Reshaping a minibinder against a bacterial DUF1805 domain

The binder covers a patch of a bacterial DUF1805 domain-containing protein where strands meet a helix and nearby loops. Nonpolar side chains lie there alongside glutamates and a lysine.

Target sequence: MVLVGINYNYTKESEKMNWNNLSKERIELGLPLLIVKGSKGFLACGYINAETCNKTNEACAIVSGVKTHNDMVNAEIKIVSKKAEELGVKVGMKGQAALELFR

Starting binder, a helical protein of 75 residues: SSDLSPEDRSLIRVVRILFSVAGASERSFRLAVRAIRRLRRRGSSQAEAFRVALRALALFLRGDDDAFRRFLASQ

The predicted pose of the binder on its target:
Amino acid sequence: MVLVGINYNYTKESEKMNWNNLSKERIELGLPLLIVKGSKGFLACGYINAETCNKTNEACAIVSGVKTHNDMVNAEIKIVSKKAEELGVKVGMKGQAALELFR
Amino acid sequence: SSDLSPEDRSLIRVVRILFSVAGASERSFRLAVRAIRRLRRRGSSQAEAFRVALRALALFLRGDDDAFRRFLASQ
């Protein structure tokens, strides 16, 4: 029986995110403000309003319920800007997949 | 500059992202960075300096350039 061990290697691999050409940003507010910025767009926590990104044609995707950048890469995207949609980012996508499109 | 603390570099990068999203010019961004650096040198926390940048950005978004400049200069 490998029930306890099934996800061990998977979890380790997803936690070994390739951060090349991505910048991780954190500001300690009451809840942390978290951003991962690529060359084409960025993944952010719920402090950022995706509609503001639409006004300036910025590619952004929003996740919620996250406390770290690793949480963000494993989180489900809740909102995408129009430019992010044009890059192939979709609601329900994992943050890690969106970051490959933003890199 | 390259001699900024990691905390201050992160703060400035986040502010750059927000000003870019808001459509602010490079000049407006640099004015905000100057105010942030003054605040940080005087002992303001990263969070306090960030909140000043957000207030400046709100003035920018209202189109009140004089209020934007006056506010940042007063910091």

The binder's helices 1 and 3 face the patch. Every substitution below is in the binder, and each mutant is made from, and compared with, the best design so far. All structures and outcomes are computed, not measured in an assay.

Q: Binder L18 in helix 1 grazes target I48, and binder F50 in helix 3 rests on target I27, L29 and L33. Would L18->Q with F50->Q help or hurt the predicted interaction?

A: Hurt, badly. No reliable pose emerges. Both substitutions put polar amides against nonpolar surface. The more extensive packing of F50 makes its loss the likelier cause, but the pair cannot be separated.

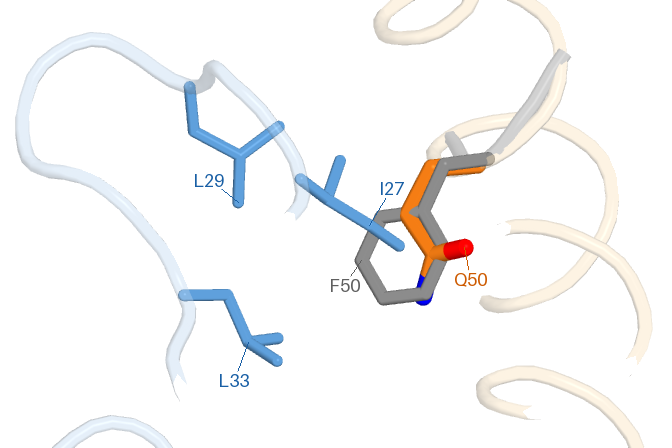
F50->Q is laid onto the earlier pose beside target I27, L29 and L33, with the old side chain gray, the new one orange and target residues blue. Dashes in these pictures mark polar contacts in a single prediction; the text goes by what most predictions agree on, which may be fewer bonds.

Q: Binder V21 in helix 1 nestles against target F42, T52, C53 and E58, and has a backbone hydrogen bond with target T56. Does V21->A compromise predicted recognition?

A: Yes, recognition is compromised. Alanine keeps the backbone bond but packs only against F42, and binder S20 loses its hydrogen bond to E58. A methyl group is probably too small to fill this site.

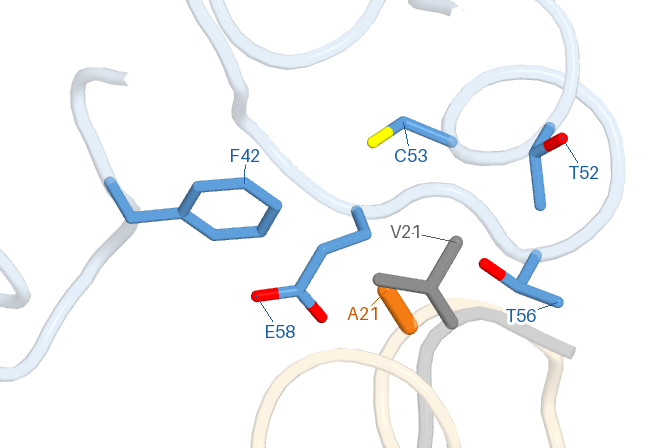
V21->A is shown with target F42, T52, C53, T56 and E58.

Q: Should I expect F50->Y, which adds a hydroxyl to the ring lying on target I27, L29 and L33, to leave binding intact or change it?

A: Expect a change, much for the worse. The complex cannot be modelled with confidence. These target side chains offer a hydroxyl no hydrogen-bonding partner, so the site probably prefers a wholly nonpolar group.

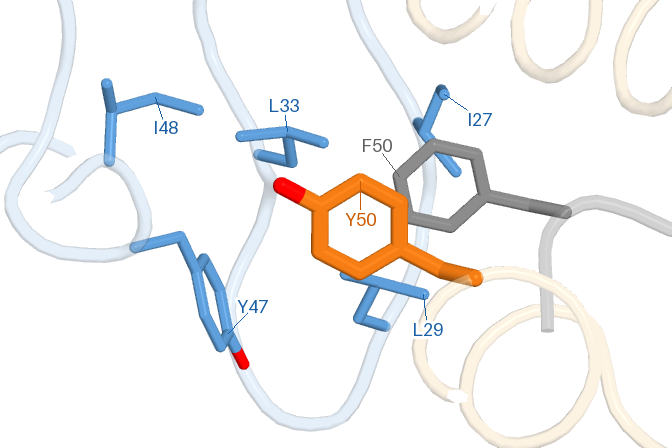
F50->Y is shown with target I27, L29, L33, Y47 and I48.

Q: Binder R51 in helix 3 only brushes target L29. If R51->M were made, would predicted binding suffer?

A: Yes, it would. Methionine brushes L29 just as lightly, so the contacts do not explain the decline. The arginine's charge may matter in some less direct way.

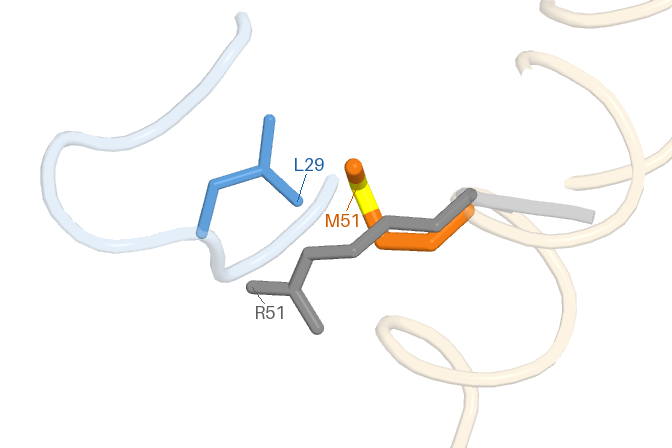
R51->M is shown beside target L29.

Q: Binder S44 sits in a loop and has no lasting contact with the target. Is S44->V predicted to be harmful or helpful to the complex?

A: Helpful, and this mutant becomes the best design so far. Valine also stays clear of the target, but binder V14 in helix 1 now reaches target L33. The loop may subtly alter how the helices sit.

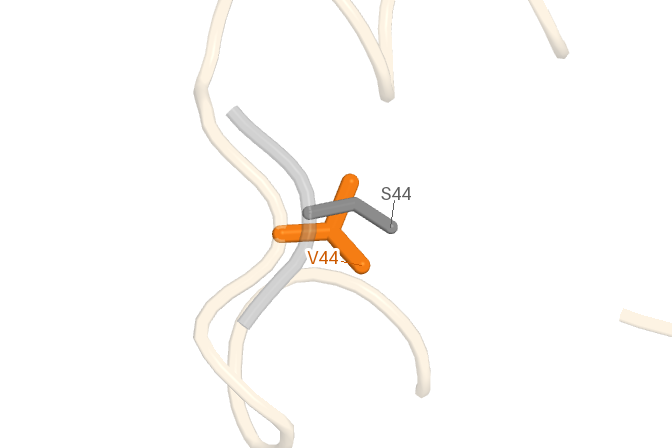
S44->V is shown with no target residue near enough to draw.

Q: Binder I17 in helix 1 lies against target I35, K37 and F42. Is the I17->V mutant predicted to bind better, worse or the same?

A: Far worse, with no dependable pose. Valine is also branched and nonpolar, but has one carbon fewer. The extra reach of isoleucine is probably needed to meet this part of the target.

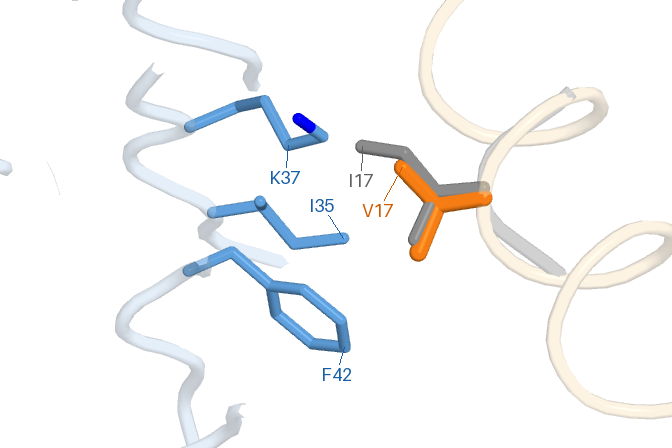
I17->V is laid onto the earlier pose beside target I35, K37 and F42.

Q: Would V21->P, replacing the valine that sits among target F42, T52, C53, T56 and E58, help or hurt the predicted interaction?

A: Hurt, severely. The binder has no convincing placement. Proline lacks a backbone NH and fits poorly in most helical positions, so it may distort helix 1 where it meets the target.

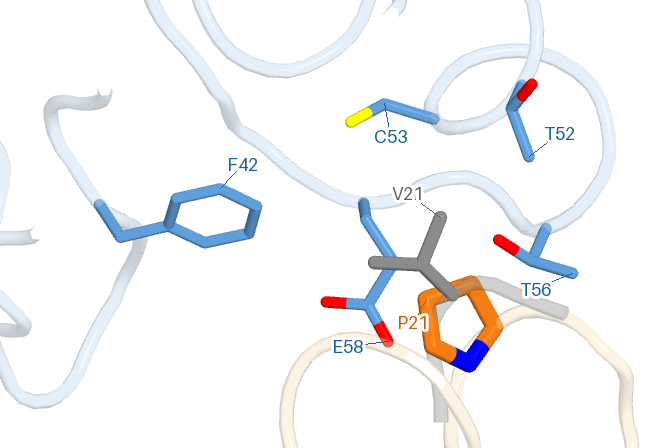
V21->P is laid onto the earlier pose beside target F42, T52, C53, T56 and E58.

Q: Binder Q46 in helix 3 leans on target I27. Does Q46->L compromise predicted recognition?

A: Yes, greatly, and the pose becomes uncertain. Leucine would seem a natural neighbour for isoleucine, so the contacts give no explanation. This position may simply suit a polar side chain better.

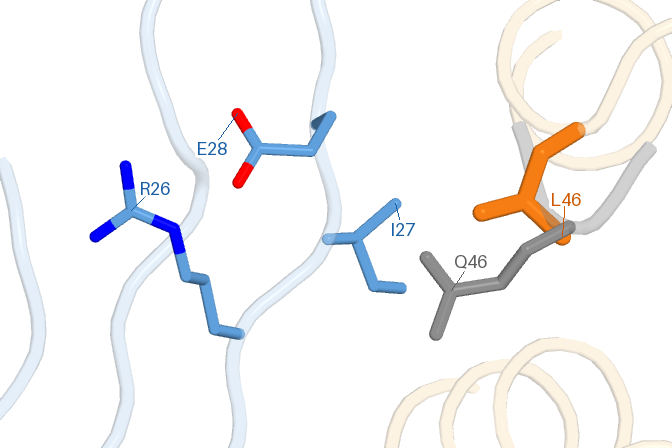
Q46->L is shown with target R26, I27 and E28.

Q: V21->A shrinks the side chain beside target F42, T52, C53 and E58, while Q46->L replaces the glutamine on target I27. Should I expect the pair to leave binding intact or change it?

A: Expect a large change for the worse, again without a trustworthy pose. Each substitution is unfavorable alone, and nothing suggests that either compensates for the other.

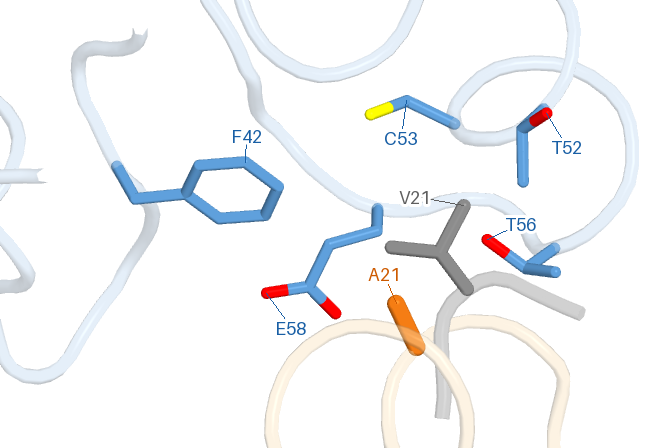
V21->A in the double mutant is shown with target F42, T52, C53, T56 and E58.

Q: In the best design so far, binder S10 in helix 1 hydrogen-bonds to target E25 and the backbone of target R26. If S10->D were made, would predicted binding suffer?

A: Yes, heavily. No well-defined complex is predicted. Aspartate removes serine's hydrogen-bond donor and places a negative charge next to E25, which probably repels it.

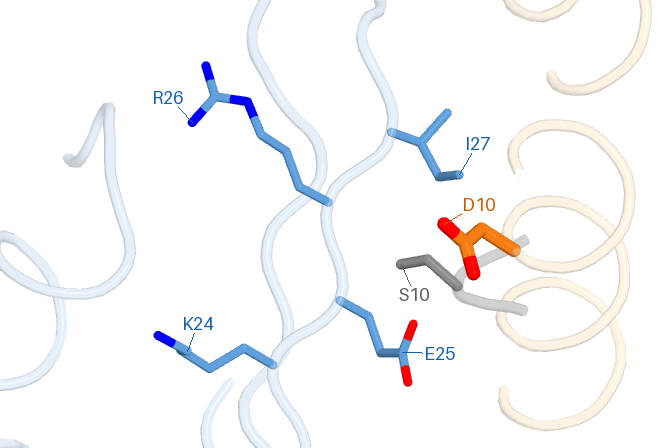
S10->D is shown with target K24, E25, R26 and I27.

Q: Neither binder A58 in helix 3 nor binder D65 in helix 4 touches the target consistently. Is A58->N with D65->E predicted to be harmful or helpful?

A: Helpful, and both are carried forward alongside S44->V. Neither new residue engages the target, and binder S10 even loses its bond to the target's R26 backbone. The contacts do not account for the gain, and neither substitution can be credited alone.

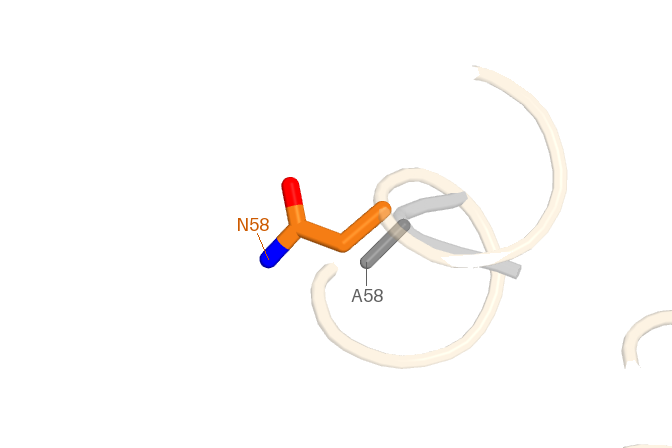
A58->N is shown with no target residue within drawing range.

Q: Binder S20 in helix 1 hydrogen-bonds to target E58. Is the S20->K mutant predicted to bind better, worse or the same?

A: Better, so it becomes the best design so far. Lysine lies against E58 and forms a salt bridge with it. A long, positively charged side chain probably complements this glutamate more fully than a short hydroxyl does.

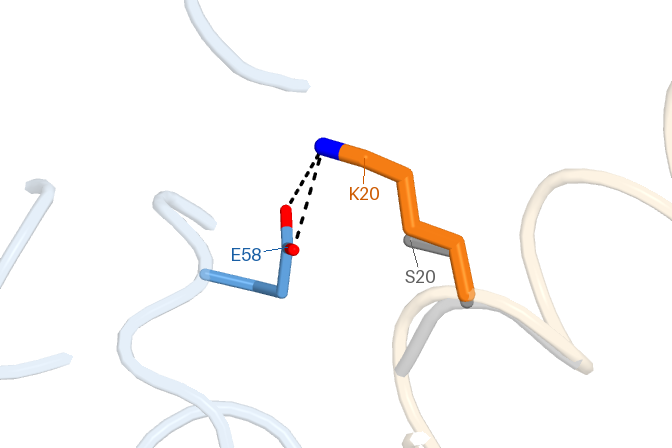
S20->K is shown with target E58.

Q: With K20 next door, binder V21 still meets target F42, T52, C53, T56 and E58. Would V21->P help or hurt the predicted interaction in this setting?

A: Hurt, by a wide margin. Proline touches T56 and E58 but loses F42, T52, C53 and the backbone hydrogen bond. The K20 salt bridge also breaks, which suggests that the disturbance spreads along helix 1.

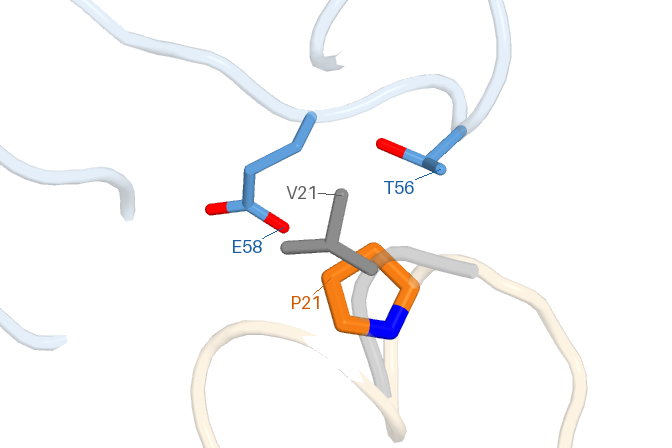
V21->P is shown with target T56 and E58, the old binder laid onto the new pose.

Q: Does V21->N, which replaces the valine beside target F42, T52, C53, T56 and E58 with an amide of similar size, compromise predicted recognition?

A: Yes, sharply. Asparagine packs only against T52, and the backbone bond to T56 is gone. Taken with alanine and proline, this suggests that the site needs nonpolar bulk on an undistorted backbone.

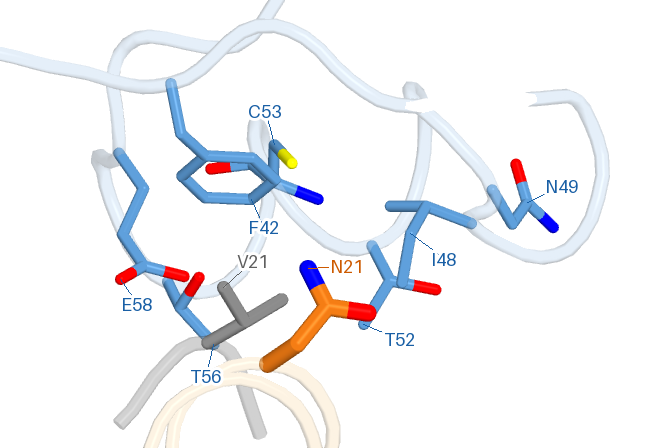
V21->N is shown with target F42, I48, N49, T52, C53, T56 and E58.

Q: V21->P changes the residue near target F42, T52 and C53, and Q46->R replaces the glutamine on target I27. Should I expect them together to leave binding intact or change it?

A: Expect a change, far for the worse, with no credible pose. Proline alone causes a large decline, so this result says little about the arginine.

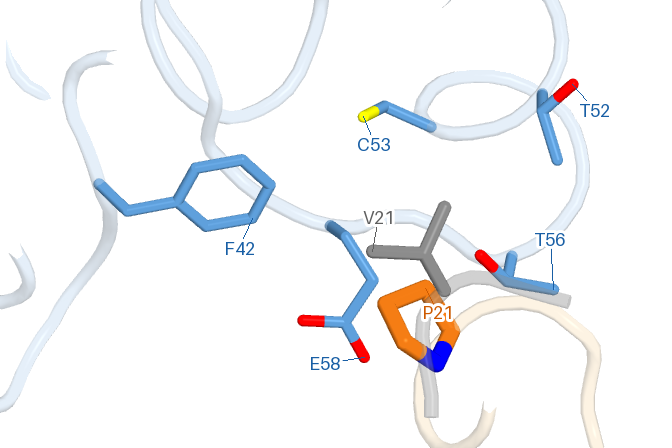
V21->P in the double mutant is laid onto the earlier pose beside target F42, T52, C53, T56 and E58.

Q: Binder Q46 rests on target I27, while binder A73 in helix 4 has no regular target contact. If Q46->R and A73->G were made, would predicted binding suffer?

A: No, it would hold about steady, and the best design so far is unchanged. Neither new residue keeps a contact with the target. Unless the substitutions offset each other, the I27 contact at position 46 seems dispensable, so its loss is unlikely to explain the leucine result.

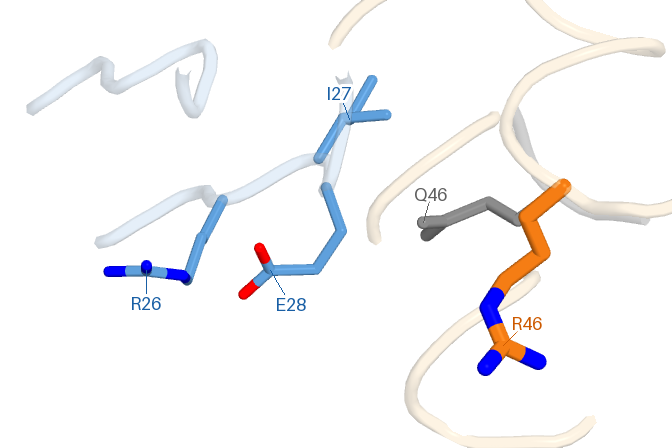
Q46->R is shown with target R26, I27 and E28.

The best design overall carries S20->K, S44->V, A58->N and D65->E. It is predicted to bind far better than the starting design, with a confidently modelled interface.

Final sequence: SSDLSPEDRSLIRVVRILFKVAGASERSFRLAVRAIRRLRRRGVSQAEAFRVALRALNLFLRGDEDAFRRFLASQ

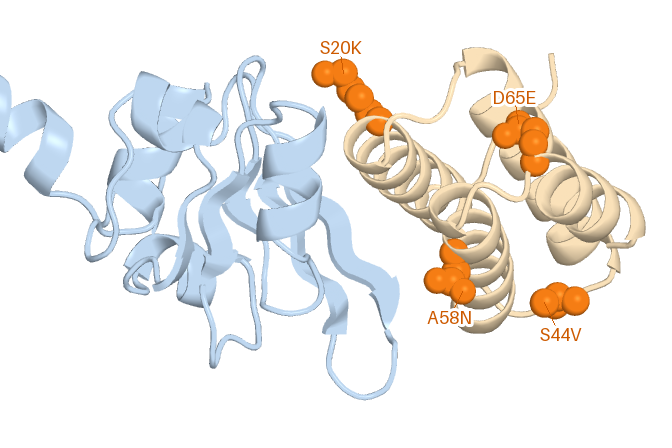
The final complex has the target in pale blue and the binder in pale orange, with side chains that differ from the start as orange spheres.

Against this target, the predictions favor a closely fitted nonpolar core. Binder position 17 wants isoleucine's reach toward target I35, K37 and F42. Position 21 wants valine among target F42, T52 and C53, with a backbone bond to T56. Position 50 wants phenylalanine over target I27, L29 and L33. Binder V14 also packs on target E25 and I27, but is never varied.

Around that core, the predictions favor partners for the target's glutamates: lysine at binder position 20 for E58, and serine at 10 for E25, which also forms a salt bridge with the untested binder R13. They favor keeping arginine at 51 and a polar residue at 46. V44 and the N58 and E65 pair also help, without directly touching the target.

The changes they disfavor are a negative charge at binder position 10, shorter side chains at 17 or 21, proline or asparagine at 21, leucine at 46, a polar group at 50 and methionine at 51.